Biochemist: The target is a thioredoxin domain-containing protein from Giardia intestinalis.

Target sequence: MASMHSTDCLGDSGMRQLDVLVFMPDERTQRLFVVQRQQEFLTAIAIQQPRIAEVRVQMHNMRDKEGYTVKYGITAVPTWVFLRDGRELGRIVLEPQRSFTEEIERILKTSTGE

Starting minibinder: MSEEEEVETKKKSVDMTVTIKGKTFRLKGDVEKKQSKNTTTYTYRTLDLDLTPEQRKALYKVMFAILLQ

Folding the sequences together gives this model.
Amino acid sequence: MASMHSTDCLGDSGMRQLDVLVFMPDERTQRLFVVQRQQEFLTAIAIQQPRIAEVRVQMHNMRDKEGYTVKYGITAVPTWVFLRDGRELGRIVLEPQRSFTEEIERILKTSTGE
Amino acid sequence: MSEEEEVETKKKSVDMTVTIKGKTFRLKGDVEKKQSKNTTTYTYRTLDLDLTPEQRKALYKVMFAILLQ
Repeated sequence: MASMHSTDCLGDSGMRQLDVLVFMPDERTQRLFVVQRQQEFLTAIAIQQPRIAEVRVQMHNMRDKEGYTVKYGITAVPTWVFLRDGRELGRIVLEPQRSFTEEIERILKTSTGE
Repeated sequence: MSEEEEVETKKKSVDMTVTIKGKTFRLKGDVEKKQSKNTTTYTYRTLDLDLTPEQRKALYKVMFAILLQ
């Protein structure tokens, strides 16, 4: 078994996924989050969860779509909801005063059994 | 009005070699942007498991930079 190339399909049975639903007031604010904050967000996830092979960030605006906002009980924006396998791990409501890193670490400790 | 079906997908691959503290690593990943009428989804995949946190951080930064291109 010469699997020296870890560049191929090693993400088959051991892959873990994280979904993040992002609720913003409008498309402009949504775009600003992507440009200004998403790298910090992804970096925090990459550091905290070595076994996550896929991160999906779903951007929603609140302009008049009730499905996701009702399902997840969104009463304030911005809000970030963290999911795995359809189950909520936690959420961040309104921009954190300290850092996304601290908030993400808190939420993801639950998913690792800490 | 039928609003589904209009999904645009842009996918870009990363296959890069980086040197970290004198050691060279090959990092592979995918980034995908799906855009529909009401939702934009960004997907970031690492194709290599067992990366160190430093390697994952480097890969995510590159995938994000490519997505902004």

All structures and outcomes here are computed, not measured.

What happens when binder tyrosine 44 goes to leucine and arginine 56 to glutamine?

Structural biologist: Tyr44 hydrogen-bonds to target Gln38 and lies against Leu42, while binder Arg56 touches target Ala46 and Pro50. The variant gives a large predicted loss. Gln56 still reaches the target, but Leu44 keeps only a backbone bond, probably lacking the ring's reach and hydroxyl.

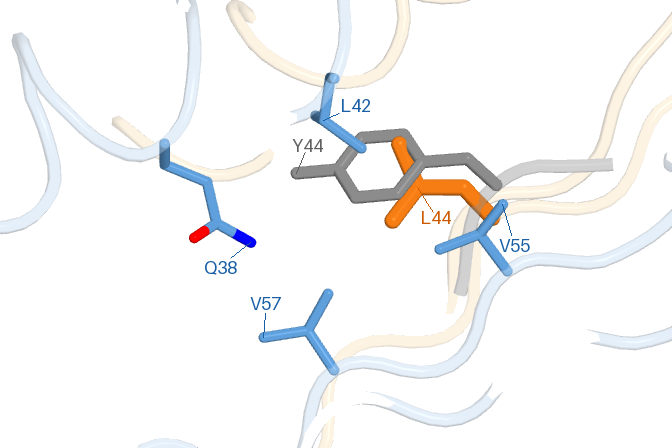
Tyrosine 44 to leucine near target Gln38 and Leu42, with the old side chain gray, the new orange and target residues blue. Each close-up shows one of several predicted models, with close polar atoms joined by dashes; some don't hold up in repeat predictions, and the text doesn't count them.

Biochemist: And leucine 47 to glutamine, leucine 49 to arginine and lysine 61 to tyrosine?

Structural biologist: Leu47 has no steady partner, Leu49 grazes target Ala53, and Lys61 meets target Gln39. Predicted binding is essentially unchanged. Arg49 finds target Met15 and Tyr61 keeps Gln39, suggesting some tolerance here. The starting design remains the reference.

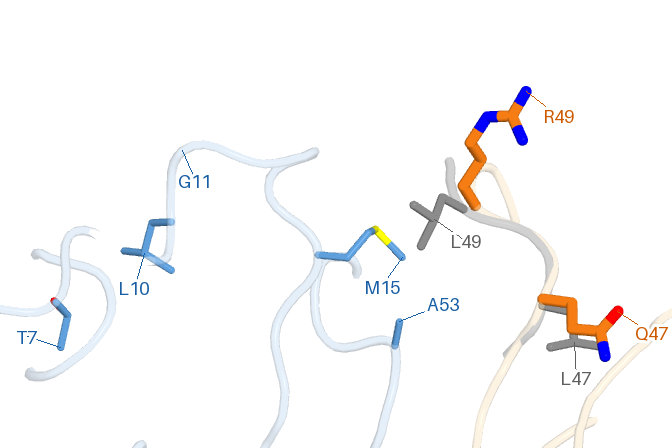
Leucine 49 to arginine and leucine 47 to glutamine near target Met15 and Ala53.

Biochemist: What about lysine 61 to glutamine with phenylalanine 64 to leucine?

Structural biologist: Both touch Gln39 on the target's helix, where Phe64 also covers Val34, Gln38 and Leu42. The modelled interface improves, making this the reference. Gln61 and Leu64 touch less, but binder Tyr42 gains target Gln38 and Tyr44 gains target Val55. Less bulk may let the binder's strand settle closer.

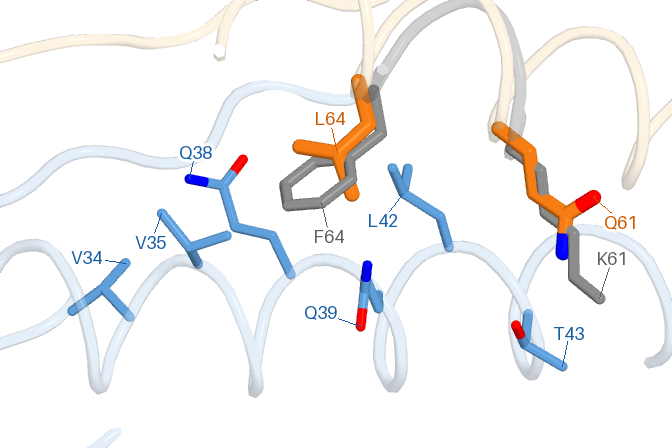
Phenylalanine 64 to leucine and lysine 61 to glutamine near target Gln38 and Gln39.

Biochemist: Lysine 37 to arginine and proline 53 to tyrosine?

Structural biologist: Lys37 has no regular contact, and Pro53 skims target Ala46 and Ile47. This variant is predicted to bind more weakly. Tyr53 rests on both, but binder Lys57 loses target Thr43, so the ring may displace its own helix.

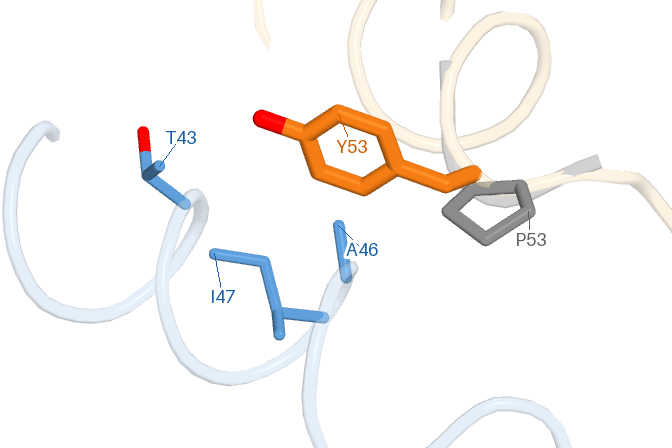
Proline 53 to tyrosine beside target Ala46 and Ile47.

Biochemist: How do arginine 45 to methionine and arginine 56 to valine fare?

Structural biologist: Arg45 forms a salt bridge with target Glu54, and binder Arg56 lies against target Ala46 and Pro50. The predicted loss is large, with no reliable placement of the binder. Both charges disappear together, so their shares are unclear.

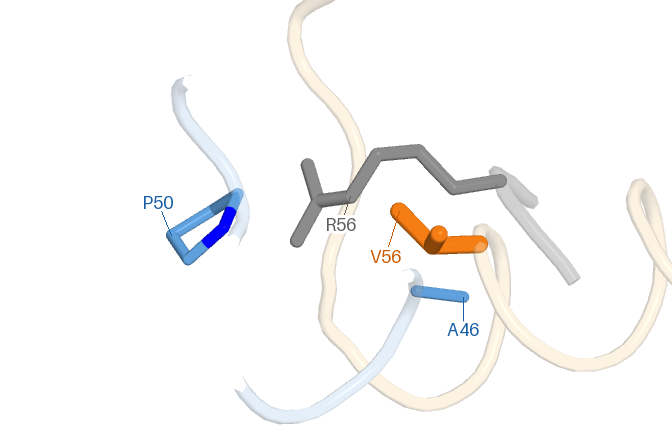
Arginine 56 to valine, overlaid on the reference pose near target Ala46 and Pro50.

Biochemist: Suppose tyrosine 44 goes to leucine and tyrosine 60 to phenylalanine.

Structural biologist: Tyr44 contacts target Gln38, Leu42 and Val55; Tyr60 covers target Leu42 and Ala46. The modelled interface deteriorates sharply. Phe60 trades Leu42 for Val55, and Leu44 again loses Gln38, which points to the missing tyrosine at 44.

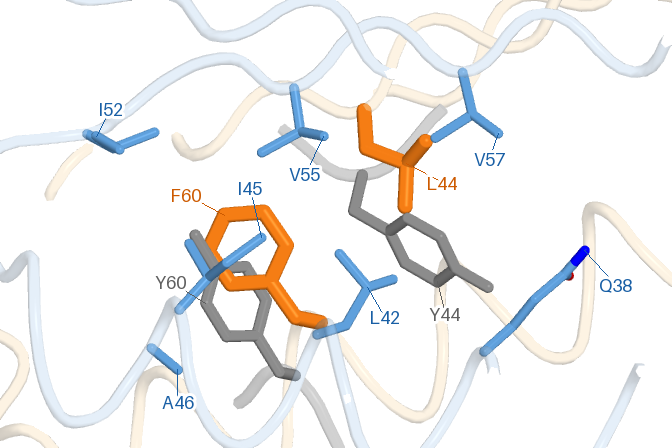
Tyrosine 44 to leucine and tyrosine 60 to phenylalanine around target Gln38, Leu42 and Ala46.

Biochemist: Threonine 40 to leucine, tyrosine 42 to serine and arginine 56 to serine?

Structural biologist: Thr40 and Tyr42 pair through their backbones with target Met59 and Val57, and Tyr42's ring meets Gln38 and Met59. Binder Arg56 touches target Ala46 and Pro50. The changes are predicted to impair binding severely, leaving no dependable pose. Serines probably cannot fill the space of either large residue.

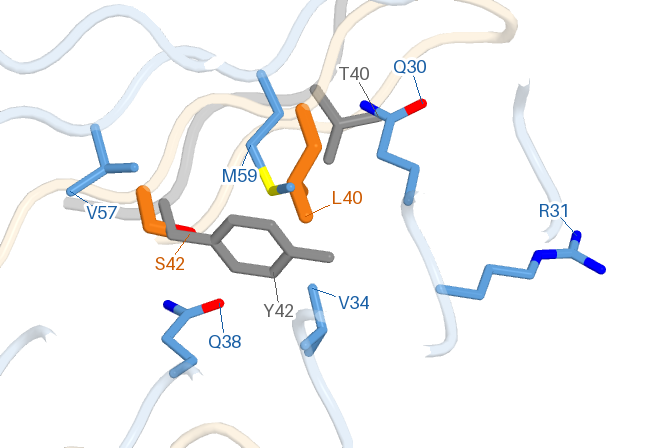
Tyrosine 42 to serine and threonine 40 to leucine near target Val57 and Met59.

Biochemist: What of threonine 41 to arginine with arginine 56 to histidine?

Structural biologist: Thr41 touches target Gln58, while binder Arg56 sits by target Ala46 and Pro50. A large predicted loss follows, and the docking becomes uncertain. Histidine may lack arginine's reach, though Arg41 could contribute.

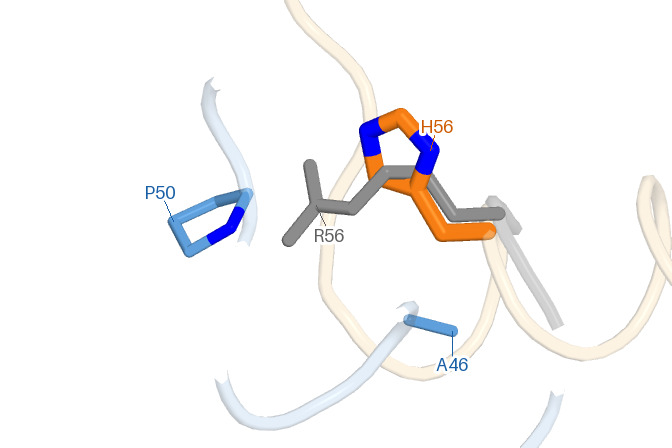
Arginine 56 to histidine, superimposed on the reference pose beside target Ala46 and Pro50.

Biochemist: Tyrosine 44 to methionine, leucine 49 to valine and leucine 68 to alanine?

Structural biologist: Tyr44 bonds to target Gln38, Leu49 rests on target Ala53, and Leu68 on target Val35. The variant is predicted to bind far more weakly. Met44 retains hydrophobic contact with target Leu42 and Val55 but loses Gln38, so hydrophobicity alone seems insufficient. Both shortened side chains also lose contact.

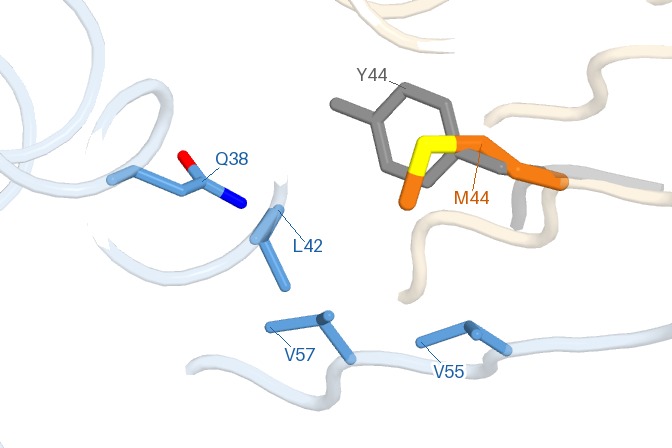
Tyrosine 44 to methionine among target Gln38, Leu42 and Val55.

Biochemist: And threonine 40 to isoleucine, arginine 45 to lysine and leucine 68 to threonine?

Structural biologist: The old residues contact target Met59, Glu54 and Val35, respectively. The modelled interface holds about level, and the reference stays. Ile40 preserves the backbone bond, Thr68 still reaches Val35, and Lys45 touches Glu54 without a salt bridge, which therefore looks dispensable.

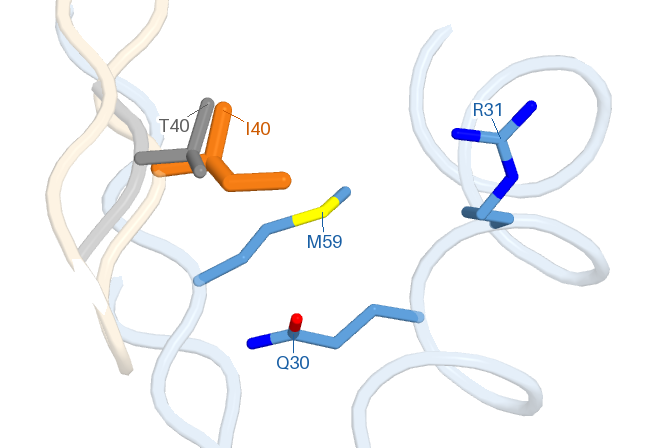
Threonine 40 to isoleucine beside target Met59.

Biochemist: What follows from arginine 56 to proline and leucine 64 to tyrosine?

Structural biologist: Binder Arg56 meets target Ala46 and Pro50, and Leu64 meets target Gln38 and Gln39. The modelled interface deteriorates greatly. Tyr64 adds hydrogen bonds to the backbone of target Val34 and Val35, but Pro56 keeps only Ala46. Proline may also distort the binder's helix.

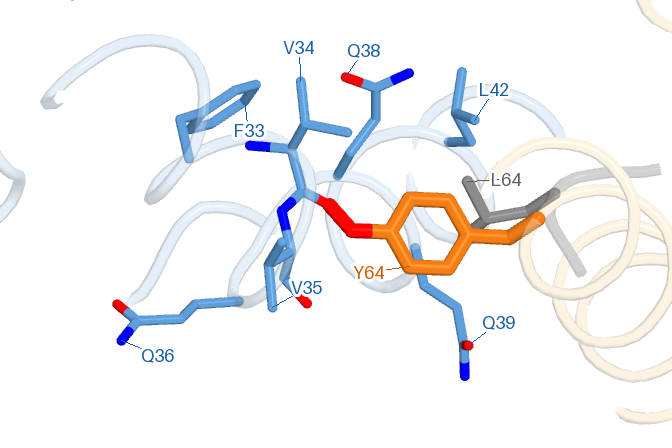
Leucine 64 to tyrosine near target Val34, Val35, Gln38 and Gln39.

Biochemist: Lysine 33 to threonine, threonine 40 to asparagine and tyrosine 42 to glutamine?

Structural biologist: Lys33 has no lasting contact; Thr40 and Tyr42 pair with the target's strand and touch its Met59. The predicted loss is severe, with no trustworthy pose. Glutamine probably covers that hydrophobic surface poorly, and asparagine is less suited to strands.

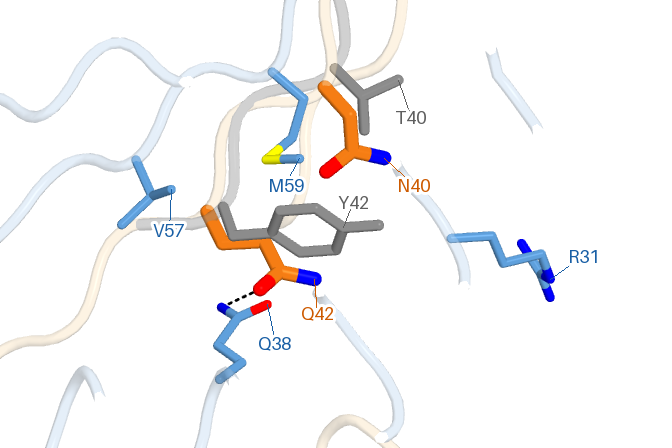
Tyrosine 42 to glutamine and threonine 40 to asparagine near target Val57 and Met59.

Biochemist: How about tyrosine 42 to phenylalanine and leucine 47 to proline?

Structural biologist: Tyr42 lies against target Gln38 and Met59, while Leu47 has no steady partner. This is a predicted gain and becomes the reference. Phe42 adds target Val34, and binder Thr46 gains a hydrogen bond to target Ile52's backbone. Pro47 hardly touches the target but may stiffen the loop; either change could be responsible.

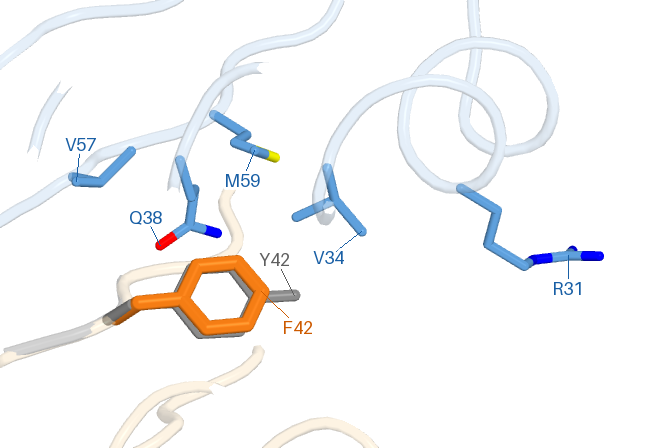
Tyrosine 42 to phenylalanine among target Val34, Gln38 and Met59.

Biochemist: Threonine 40 to tyrosine, arginine 45 to tryptophan and arginine 56 to serine?

Structural biologist: Thr40 contacts target Met59, and Arg45 target Glu54. Binder Arg56 now hydrogen-bonds to the backbone of target Pro50 and Ile52. The variant is predicted to bind much more weakly and has no credible pose. Serine likely cannot reach that loop, and the new rings may crowd the paired strands.

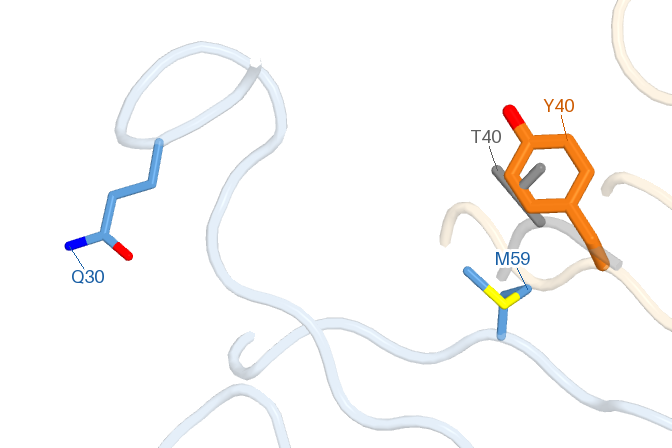
Threonine 40 to tyrosine near target Gln30 and Met59.

Biochemist: Lysine 33 to arginine, phenylalanine 42 to tyrosine and lysine 57 to isoleucine?

Structural biologist: Lys33 makes no steady contact, Phe42 covers target Val34, Gln38 and Met59, and Lys57 brushes target Thr43 and Ala46. The changes are predicted to improve binding and are carried forward. Tyr42 keeps Val34 and Met59, and Arg33 stays unengaged. Ile57 settles onto Thr43 and Ala46, plausibly suiting that small nonpolar patch, though its effect is not isolated.

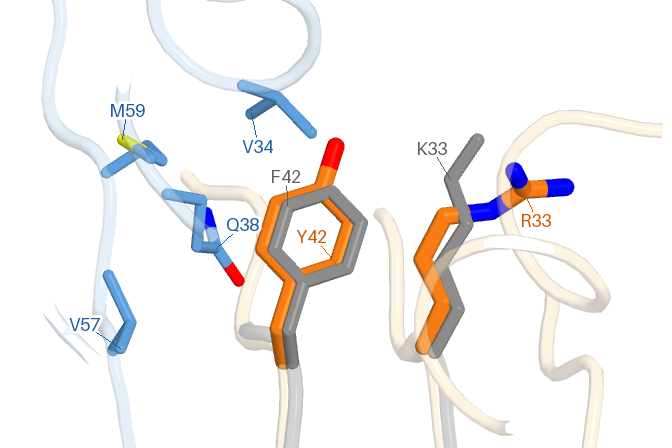
Phenylalanine 42 to tyrosine near target Val34 and Met59, with lysine 33 to arginine.

Biochemist: Leucine 49 to glycine and glutamine 61 to lysine?

Structural biologist: Leu49 nestles against target Arg16, Arg51 and Ala53; Gln61 grazes target Gln39. The modelled interface deteriorates. Lys61 remains marginal, while Gly49 loses all those contacts, the likelier cause.

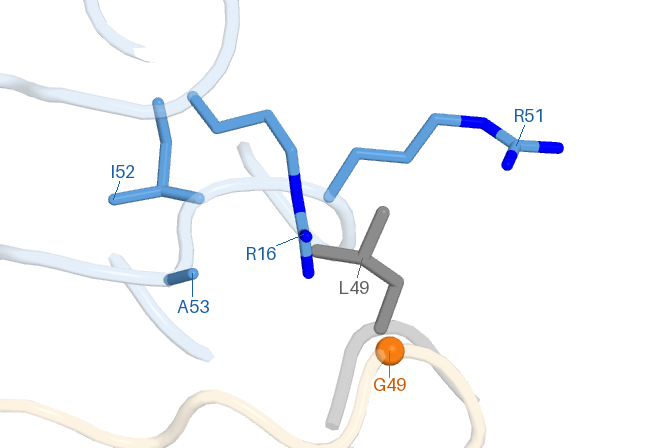
Leucine 49 to glycine beside target Arg16, Arg51 and Ala53.

Biochemist: And asparagine 38 to leucine with leucine 51 to phenylalanine?

Structural biologist: Asn38 lightly touches target Met59, His60, Asn61 and Asp64, and Leu51 skims target Pro50. The result is a predicted loss. Leu38 gains a backbone bond to Asn61 and meets Asp64, while Phe51 finds no partner. Contacts elsewhere shift both ways and offer no clear explanation.

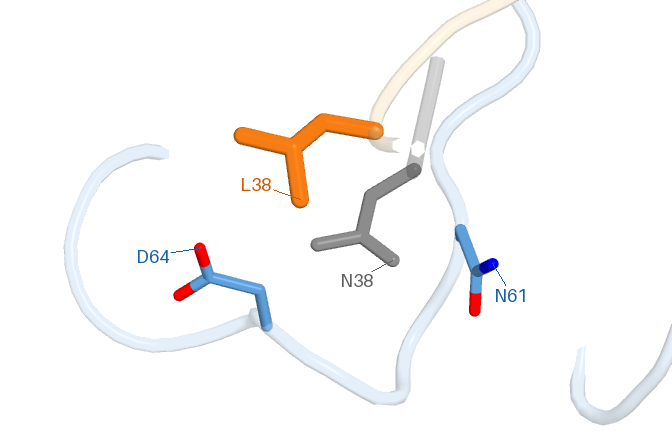
Asparagine 38 to leucine near target Asn61 and Asp64.

Biochemist: Which design is best overall, and what does this target want?

Structural biologist: The best carries Arg33, Pro47, Ile57, Gln61 and Leu64, and is predicted to bind far more tightly than the start.

Final sequence: MSEEEEVETKKKSVDMTVTIKGKTFRLKGDVERKQSKNTTTYTYRTPDLDLTPEQRIALYQVMLAILLQ

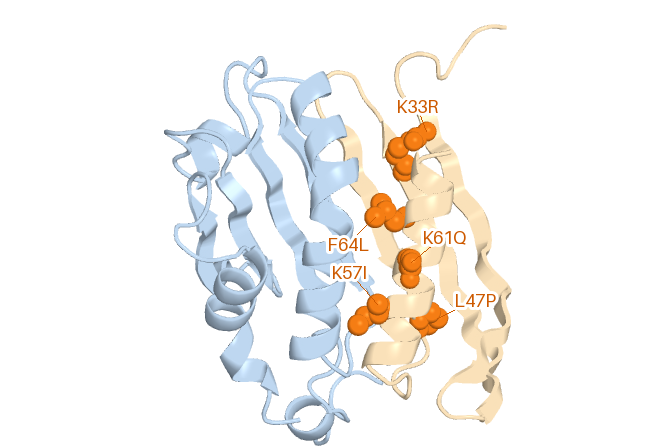
The final complex, with the target pale blue, the binder pale orange and side chains differing from the start as orange spheres.

Structural biologist: The predictions favor binder residues 40 to 46 pairing by backbone bonds along target Ala53 to Met59. That strand wants an aromatic ring at 42, over target Val34 and Met59, and tyrosine at 44, bonding to target Gln38. On the binder's helix, they favor arginine at 56 reaching the target's loop backbone, with Ile57, Tyr60 and Leu64 against the target's helix.

Avoid small or polar replacements for the ring at 42, glycine at 49, and probably bulk at 53. Every variant replacing binder Tyr44 or Arg56 brings a large predicted loss, although always alongside other changes, and extra contacts elsewhere do not rescue them.